Target, a phage minor structural protein from Bifidobacterium (possibly one domain of it): MTETLPVWAVILTAVIGSGATGTFTAWILRRFEKPSALERAMRLILFLRLEEINDQQVEDGHVCPIHVKERAEQIYSAYHDLGGNGLGTAMIEDIRDAHIKPDPQ

Starting antibody Fv: VH: QVQLQESGPGLVKPSETLSLTCTVSGGKQRYYEFTWIRQPPGKGLEWIGYIDHRRNTNYNPSLKSRVTISVDTSKSQFSLKLSSVTAADTAVYYCATASKLLAYLDYVFDVWGHGTTVTVSS VL: DIQMTQSPSSVSASVGDRVTITCRASQGSSDEAAWYQQKPGKAPKLLIYAADFLPSGVPSRFSGSGSGTDFTLTISSLQPEDFATYYCQQDYPNPTTFGQGTKVEIK

A model of the two together, with the target as the first chain:
Amino acid sequence: MTETLPVWAVILTAVIGSGATGTFTAWILRRFEKPSALERAMRLILFLRLEEINDQQVEDGHVCPIHVKERAEQIYSAYHDLGGNGLGTAMIEDIRDAHIKPDPQ
Amino acid sequence: QVQLQESGPGLVKPSETLSLTCTVSGGKQRYYEFTWIRQPPGKGLEWIGYIDHRRNTNYNPSLKSRVTISVDTSKSQFSLKLSSVTAADTAVYYCATASKLLAYLDYVFDVWGHGTTVTVSS
Amino acid sequence: DIQMTQSPSSVSASVGDRVTITCRASQGSSDEAAWYQQKPGKAPKLLIYAADFLPSGVPSRFSGSGSGTDFTLTISSLQPEDFATYYCQQDYPNPTTFGQGTKVEIK
């Protein structure tokens, strides 16, 4: 059965055949050469984002909109999946405990 | 720059309670984890436990029954109490924490007090 | 409890020497370790965290490596201020433990 190649396969074949493969391969290998450094950097960035959210809810009197709480949970999930703990865990607990402003009746 | 300084009596009698205070200066930290670590004479470091800004505590299981760590945020101080001391509790006691740059890690201490020597003797 | 075993217990070396200190954990749980330097009468100072990361202000002659249960600290060219005791620590959740120390002495 003869099938036409999908567009991504044609592009990949062209890259391999053009002599650009070495450059692309080197770029990929350099990206993974220090994966622990990238993970540590991402943990720090996510931690700082959690701190920003938590500072805001404290300034607001321990009140946090539900959509911000949900965003904080997503940030914490990524932080934790990258091995984050310490004060990041304590801060998501603070954000969880913040009051949600109810709609007026 | 956060700075830590331990204080308390240098001599404690056996069976009594060792009580130390760590004073925090040089910056305000809304979020913190403060740790006590001790070093017996001529020996290595032993982690005692910590307290965080939510007042969650975690203690070395070998000491847990005798240890209490607490915090007084109005005075920027945290304290260690170790009950029923023996000569084995003679050590230099340090308080320690992670600076803001490293606070996302557990059990990494780049800020230390100068240490205070406690001797348990009759 | 995780036991952290440092080797050697002491090293006698001269200025300019390369010094290597090893640390072995009784159980492997992470790729992260910390190293501390302690001079007599002073608190420990953090040299290495996360097995191979140097805090700002730590000289580049210090380096760390390793993962799992085996970690190393290397001083590429020993300086007079490097004569001290060195402790490893593996970041294990409870309790954290320190190695027994390695004393680096002038020959």
């Amino acid at each position: 059965m003869t099938e036409t190649l999908p567009v991504w396969a044609v592009i990949l074949t062209a890259v391999i055949g053009s002599g650009a493969t070495g450059t692309f391969t080197a770029w990929i290998l350099r990206r993974f050469e220090k994966p622990s450094a990238l993970e540590r950097a991402m943990r720090l960035i996510l931690f700082l984002r959690l701190e920003e959210i938590n500072d805001q809810q404290v300034e607001d009197g321990h009140v946090c909109p539900i959509h911000v709480k949900e965003r904080a949970e997503q940030i914490y999930s990524a932080y934790h999946d990258l091995g984050g703990n310490g004060l990041g865990t304590a801060m998501i607990e603070d954000i969880r405990d913040a009051h949600i402003k109810p709609d007026p009746q | 720059q956060v700075q830590l300084q331990e204080s308390g009596p240098g001599l404690v009698k056996p069976s009594e309670t060792l009580s130390l205070t760590c004073t925090v200066s040089g910056g305000k930290q809304r979020y913190y984890e403060f740790t006590w670590i001790r070093q017996p004479p001529g020996k290595g470091l032993e982690w005692i436990g910590y307290i965080d800004h939510r007042r969650n505590t975690n203690y070395n299981p070998s000491l847990k029954s005798r240890v209490t760590i607490s915090v007084d945020t109005s005075k920027s101080q945290f304290s260690l109490k170790l009950s029923s001391v023996t000569a084995a509790d003679t050590a230099v006691y340090y308080c320690a924490t992670a600076s803001k740059l490293l606070a996302y890690l557990d059990y990494v201490f780049d800020v230390w007090g100068h240490g205070t020597t406690v001797t348990v003797s009759s | 409890d995780i036991q952290m075993t440092q080797s050697p217990s002491s090293v006698s070396a001269s200025v300019g020497d390369r010094v290597t200190i090893t640390c072995r954990a009784s159980q492997g749980s992470s790729d992260e370790a910390a190293w501390y330097q302690q001079k007599p009468g002073k608190a420990p100072k953090l040299l290495i965290y996360a097995a191979d990361f140097l805090p700002s202000g730590v000289p580049s002659r210090f380096s760390g490596s390793g993962s799992g249960t085996d970690f190393t600290l290397t001083i590429s060219s020993l300086q007079p201020e490097d004569f001290a005791t060195y402790y490893c620590q593996q970041d294990y959740p409870n309790p954290t433990t320190f190695g027994q120390g390695t004393k680096v002495e002038i020959k």

The site is largely helical and mixed in charge. Target Glu51, Asp55, Glu93, Asp94 and Asp97 lie toward the heavy chain (HC), and Arg31, Arg40 and Arg43 toward the light chain (LC). Leu44, Phe47, Leu87 and Met91 offer nonpolar surface, and the Gly83–Gly86 loop exposes backbone for hydrogen bonding.

Binder residues carry an HC or LC label, and unlabelled residues are the target's. Numbering is sequential along each chain. All structures and binding outcomes are computational estimates, and none has been measured. Each variant is made from the incumbent, the best design so far, and its swaps are kept only if it takes the incumbent's place.

## Variant 1: CDR-H1 and H3

Once HC R30S, Y31F and D106T are made, the predicted interaction with the target is undermined. In the incumbent, HC Arg30 forms a salt bridge with Asp55, HC Tyr31 hydrogen-bonds to Asn54 and Asp55, and HC Asp106 bonds to the Gly86 backbone. Serine lacks arginine's charge and phenylalanine lacks tyrosine's hydroxyl, so the hold on Asp55 plausibly suffers, though the variant cannot be placed reliably.

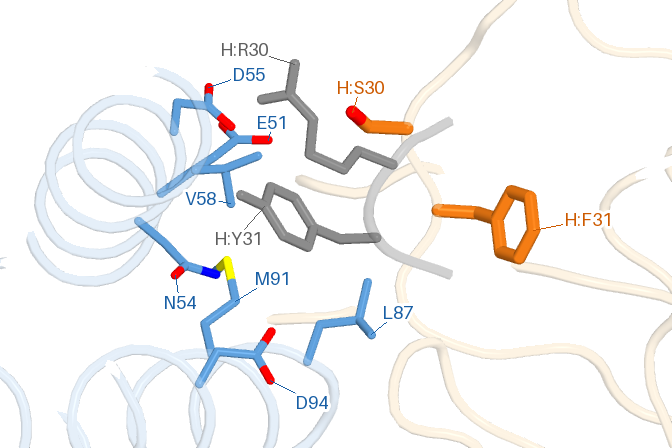
HC Y31F and R30S on the earlier pose near Asn54, Asp55 and Val58, with old side chains gray, new ones orange and target residues blue. Only one of the repeated predictions is pictured each time, with dashes for its possible hydrogen bonds; the text counts only contacts that most of the models share.

## Variant 2: the heavy-chain loops

Here is what HC Y31K, D52Y and D106N do to this binder: they lower its predicted affinity. Lysine suits the nearby acids in charge, but lacks the ring that HC Tyr31 rests against Glu51 and Met91. HC Asp52 only grazes Ala90, where tyrosine adds considerable bulk, while the swap at HC 106 removes a charge beside Asn85. Their effects cannot be separated.

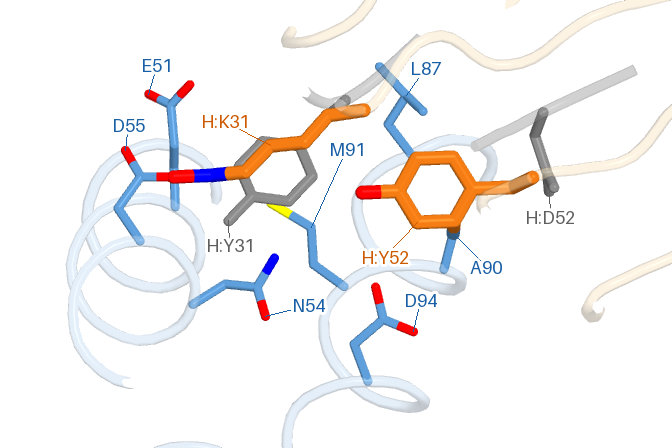
HC Y31K and D52Y near Glu51, Asp55, Ala90 and Met91.

## Variant 3: CDR-H3 and L2

Engineered into the incumbent, HC L101N, HC Y104I and LC F53M are predicted to loosen binding. HC Tyr104 lies against Arg43, Leu44 and Phe47, and LC Phe53 against Arg40, whereas HC Leu101 has no lasting contact. The new geometry is uncertain, but losing those flat aromatic faces is a reasonable explanation.

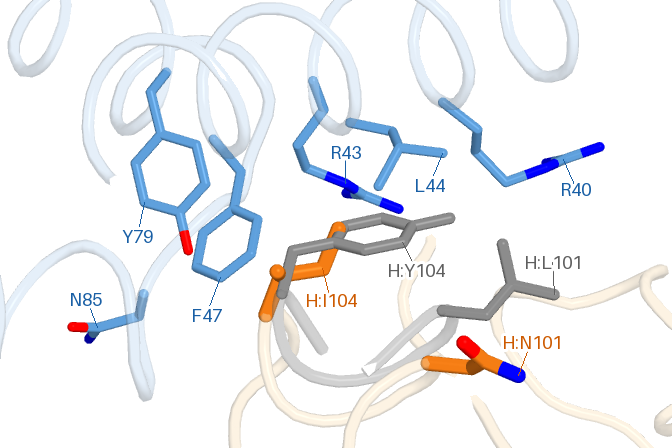
HC Y104I and L101N, with Arg43, Leu44 and Phe47.

## Variant 4: HC 30, 52 and 106

For HC R30S, D52Y and D106N, the computed effect on binding is unfavorable. HC Tyr31 stays, but the arginine that pairs with Asp55 and touches Val58 goes. That loss or crowding near Ala90 could be responsible, and no dependable structure distinguishes them.

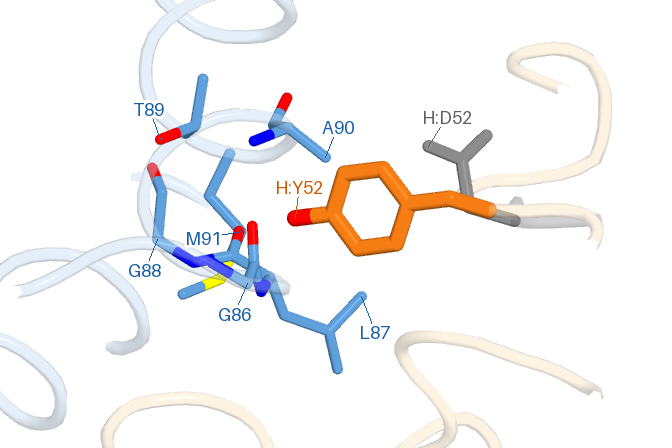
HC D52Y on the earlier pose, near Leu87 and Ala90.

## Variant 5: HC 33

Our model suggests that HC E33Q enhances recognition of the target. This CDR-H1 glutamate only brushes Gly86 and Leu87, whereas glutamine settles against Leu87. A neutral amide is probably easier than a carboxylate to shelter from water beside a leucine. Although HC Lys100 loses its salt bridge to Glu51, the variant becomes the incumbent.

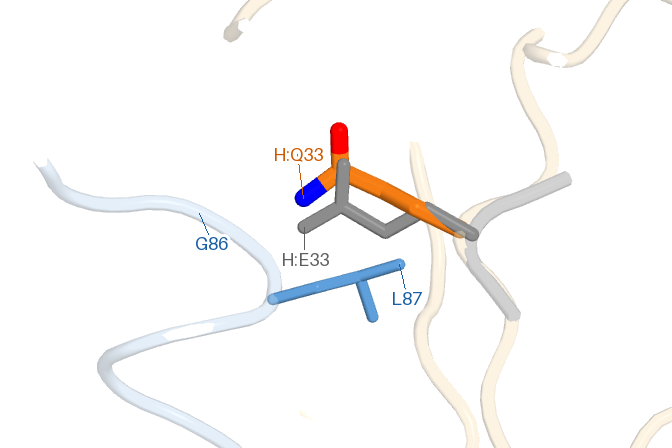
HC E33Q beside Gly86 and Leu87.

## Variant 6: CDR-H1, H2 and L2

With HC Y31N, HC R54N and LC A50V, affinity is estimated to be far lower than the incumbent's. HC Arg54 forms salt bridges with Glu93, Asp94 and Asp97, which asparagine cannot do. The HC Tyr31 ring also disappears, and valine adds bulk where LC Ala50 meets Arg40. Any of these may contribute, and the binder's position is left uncertain.

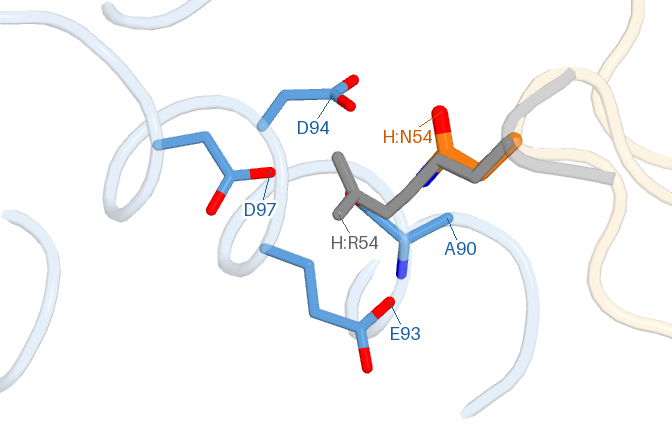
HC R54N on the earlier pose, near Glu93, Asp94 and Asp97.

## Variant 7: HC 104

Once HC Y104D is made, the modelled interaction is weakened. Aspartate keeps contact with Phe47 and gains a salt bridge to Arg43, and new backbone hydrogen bonds appear along CDR-H3. However, the contact with Leu44 goes, as does the bond from HC Asp106 to the Asn85 backbone. The polar gains apparently do not repay the cost of replacing a ring with a charge on nonpolar surface.

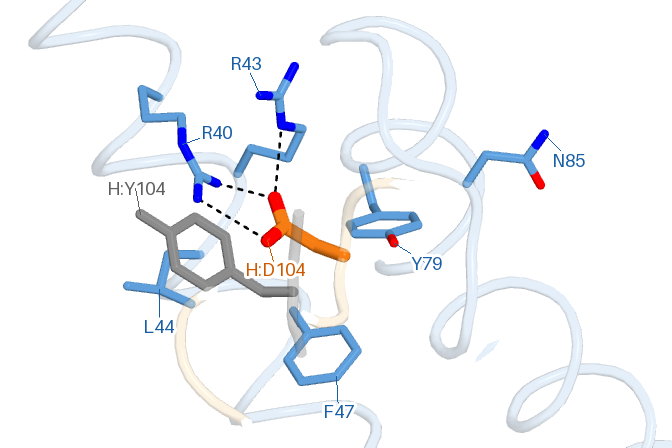
HC Y104D among Arg43, Leu44, Phe47 and Tyr79.

## Variant 8: CDR-H1 and L2

Here is the expected effect of HC R30T, HC Y31F and LC D52E: affinity falls. HC Thr30 offers Asp55 a hydrogen bond in place of a salt bridge. HC Phe31 still meets Glu51 and Met91 but loses the bonds to Asn54 and Asp55. LC Asp52, paired with Lys34 in this incumbent, becomes a glutamate that scarcely reaches Arg40. HC Asp106 also loses its bonds to the target backbone, so the cost may be spread across several polar contacts.

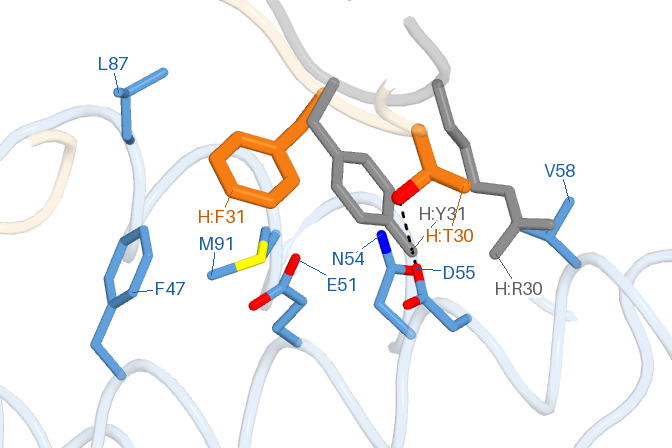
HC Y31F and R30T near Glu51, Asn54, Asp55 and Met91.

## Variant 9: HC 54

Engineered alone into the incumbent, HC R54N is predicted to loosen binding greatly. The CDR-H2 arginine runs past Ala90 into the cluster of Glu93, Asp94 and Asp97. The variant has no reliable placement, but the single swap isolates this position, where asparagine presumably lacks the necessary reach and charge.

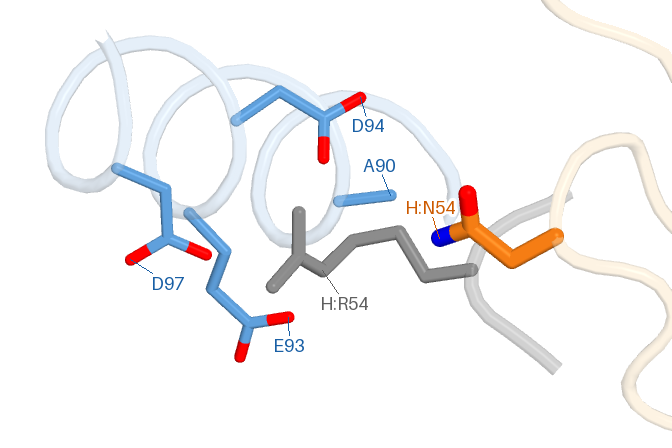
HC R54N with Ala90, Glu93, Asp94 and Asp97.

## Variant 10: CDR-H2, H3 and L2

When HC R54Y, HC Y104D and LC A50F are evaluated for binding, the prediction is strongly unfavorable. Tyrosine cannot replace the salt bridges of HC Arg54, aspartate at HC 104 already fares poorly alone, and phenylalanine may crowd Arg40. The model does not resolve the new contacts.

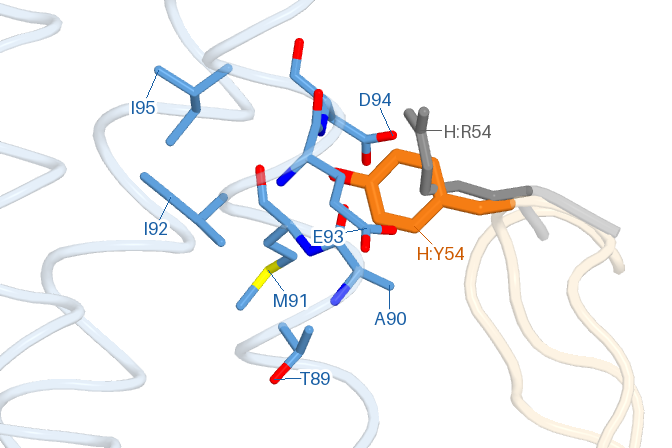
HC R54Y on the earlier pose, near Ala90, Glu93 and Asp94.

## Variant 11: within CDR-H3

Our model suggests that HC A98P, A103R and D106N enhance recognition. HC Ala103 hardly reaches Phe47 and Leu87, while arginine lies against both, probably using its long aliphatic stem. HC Asn106 keeps the bond to the Asn85 backbone and exchanges Gly86 for Gly83, and HC Tyr107 comes to rest on Gly86. HC Pro98 makes no stable contact but might shape the loop.

No swap earns the credit alone, and HC D106N also occurs in rejected variants 2 and 4. All three pass into the new incumbent.

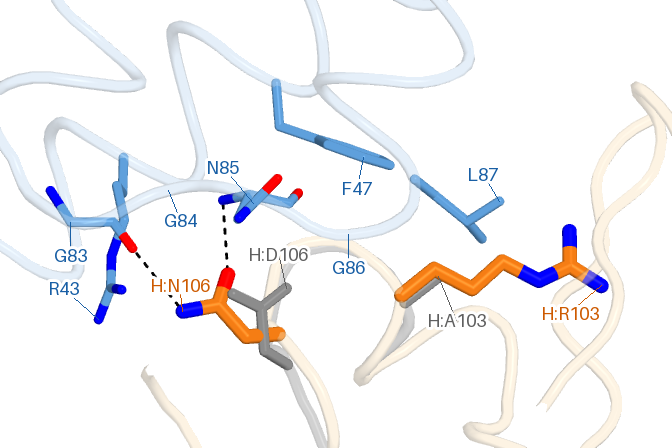
HC D106N and A103R with Phe47, Gly83, Asn85 and Leu87.

## Variant 12: CDR-H3, L1 and L3

With HC Y107N, LC E32F and LC P93E, estimated affinity is higher than the incumbent's. LC Phe32 trades a salt bridge to Arg43 for packing against Arg43 and Gly83. LC Glu93 pairs with Arg31, where proline has no steady partner. Nearby, LC Asp31 gains a salt bridge to Arg40 and contact with Pro35, and framework LC Ser67 meets Lys34.

These gains seem to outweigh the losses, which include the contact between HC 107 and Gly86. All three swaps are carried forward.

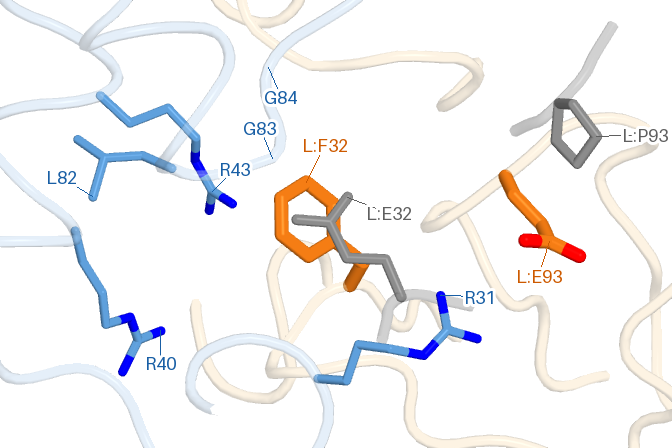
LC E32F and P93E with Arg31, Arg43 and Gly83.

## Variant 13: aromatic positions

Once HC Y31V, LC F32L and LC F53Y are made, the predicted interaction is severely undermined. Valine cannot reproduce the HC Tyr31 hydrogen bonds, leucine removes the ring against Arg43, and tyrosine adds a hydroxyl near Arg40. Without a trustworthy structure, the loss cannot be apportioned.

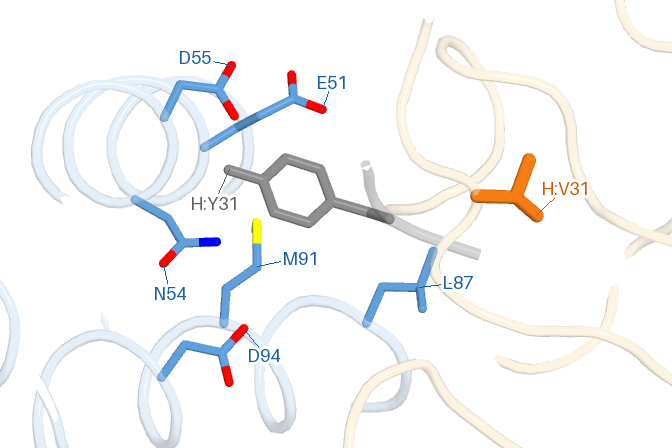
HC Y31V near Asn54, Asp55 and Met91.

## Variant 14: around Arg40 and Arg43

Here is what HC L105V, LC D31K and LC D52N do in the model: they lower affinity sharply. In the incumbent, LC Asp31 pairs with Arg40 and Arg43, and LC Asp52 with Arg40, while HC Leu105 only skims Arg43. Reversing one charge and erasing another beside these arginines is the likeliest cause, although the new arrangement is unresolved.

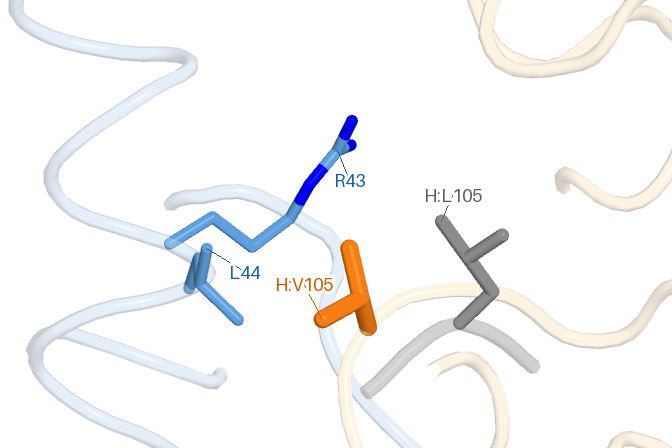
HC L105V on the earlier pose, near Arg43 and Leu44.

## Variant 15: CDR-H3 and L3

Built into the incumbent, HC R103V, HC Y104V and LC E93W are expected to loosen binding markedly. The valines are probably too short to cover Leu44, Phe47 and Leu87 as arginine and tyrosine do, and tryptophan cannot keep the salt bridge to Arg31. This reading rests on the old contacts, since the variant has no clear placement.

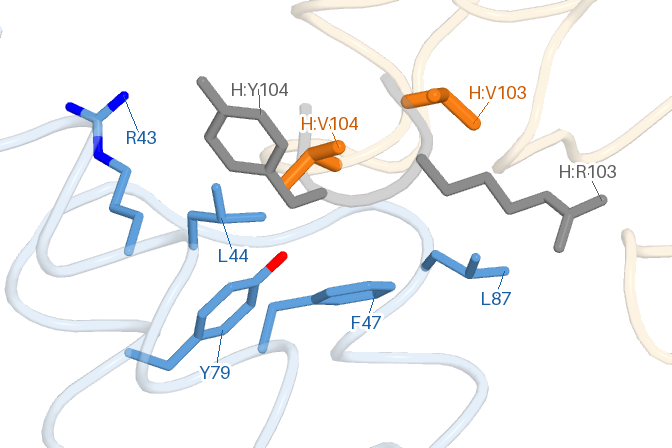
HC Y104V and R103V with Leu44, Phe47 and Leu87.

## Variant 16: CDR-H1, H2 and L3

For HC Y31L, HC D52H and LC Y92H, the computed verdict on binding is strongly unfavorable. Leucine cannot hydrogen-bond to Asn54 and Asp55 through its side chain. The histidines replace a marginal contact near Leu87 and Ala90 and a tyrosine resting on Arg31. The loss of HC Tyr31 is a plausible contributor, but the geometry is too uncertain to say more.

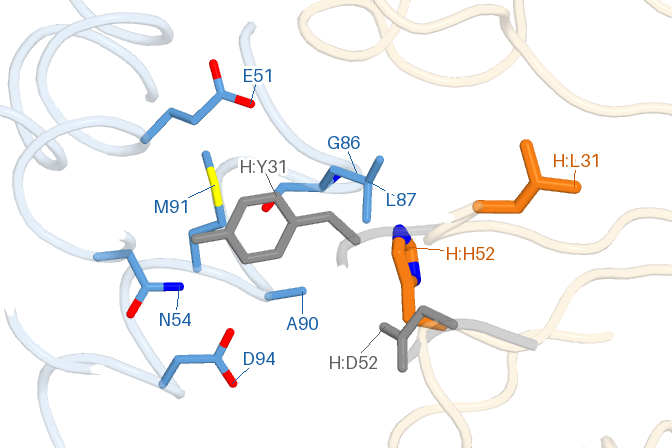
HC Y31L and D52H on the earlier pose, near Asn54, Leu87 and Ala90.

## Variant 17: larger side chains

Our model suggests that HC H53Y, HC N106Q and LC S30R greatly hinder recognition. HC Tyr53 keeps the hydrogen bond to Asp94 and adds packing against Leu87 and Ala90. LC Arg30 gains a salt bridge to Glu39 but gives up serine's bond to the backbone of target Arg30. HC Gln106 still bonds to Asn85 but loses the Gly83 and Asn85 backbone bonds, and HC Tyr31 disengages from Asn54 and the Asp55 backbone. The added bulk may disturb the existing fit.

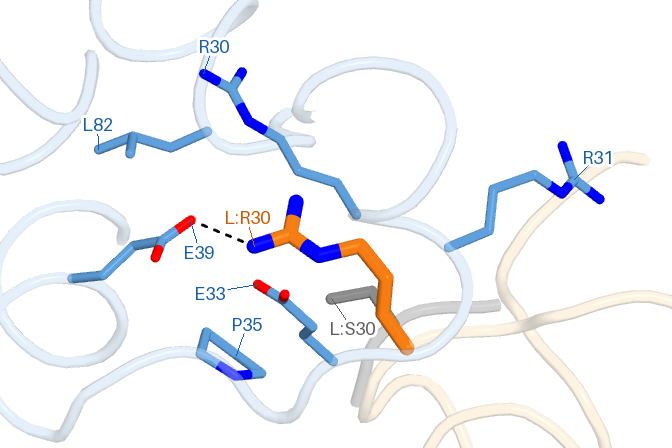
LC S30R near target Arg30, Arg31 and Glu39.

## Variant 18: HC 31

The HC Y31W variant's affinity is estimated to be far below the incumbent's. Tyrosine fits among Glu51, Asn54, Asp55 and Met91, whereas tryptophan holds no steady contact. Elsewhere, HC Gln33 loses Leu87, HC Asn56 loses Glu93 and HC Tyr104 loses Arg43. The larger ring probably fails to fit and shifts the binder.

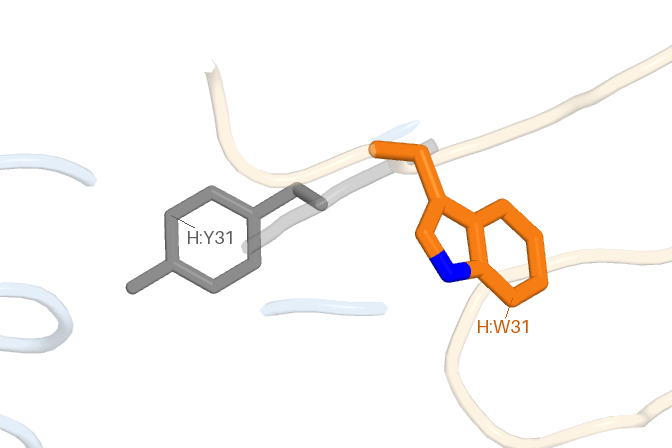
HC Y31W with the old binder laid onto the new pose and no target residue close enough to draw.

## The resulting design

The overall best is variant 12: VH: QVQLQESGPGLVKPSETLSLTCTVSGGKQRYYQFTWIRQPPGKGLEWIGYIDHRRNTNYNPSLKSRVTISVDTSKSQFSLKLSSVTAADTAVYYCATPSKLLRYLNNVFDVWGHGTTVTVSS VL: DIQMTQSPSSVSASVGDRVTITCRASQGSSDFAAWYQQKPGKAPKLLIYAADFLPSGVPSRFSGSGSGTDFTLTISSLQPEDFATYYCQQDYENPTTFGQGTKVEIK

It carries HC E33Q, A98P, A103R, D106N and Y107N, with LC E32F and P93E. It is predicted to bind far better than the starting design, with moderate confidence in the modelled interface.

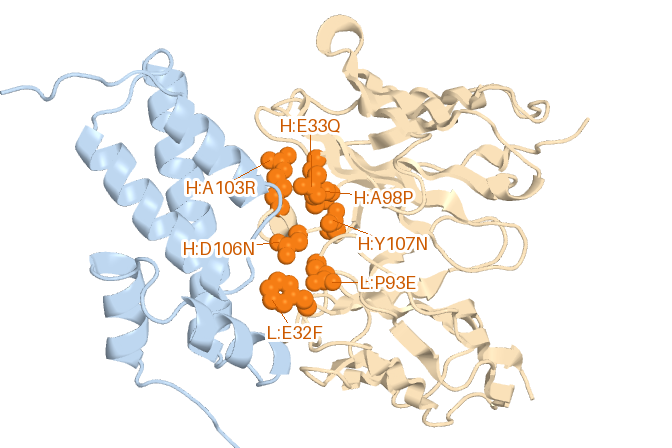
The final complex, with the target pale blue, the binder pale orange and the changed side chains as orange spheres.

On the acidic side, the predictions favor a long cation at HC 54 for Glu93, Asp94 and Asp97, and tyrosine at HC 31 for both packing and hydrogen bonding. Over the nonpolar surface, they favor an aromatic HC Tyr104 and a neutral HC Gln33. Single swaps support each of these positions.

Evidence from grouped swaps is less direct. It favors HC Arg30 at Asp55, a long side chain at HC 103 over Phe47 and Leu87, and a short amide at HC 106 against the loop backbone. Around the target's arginines, it favors acids at LC 31, 52 and 93 and aromatic rings at LC 32, 53 and 92.

The predictions argue against removing these charge pairs, placing carboxylates at HC 33 or 104, and enlarging side chains that already make well-fitted hydrogen bonds.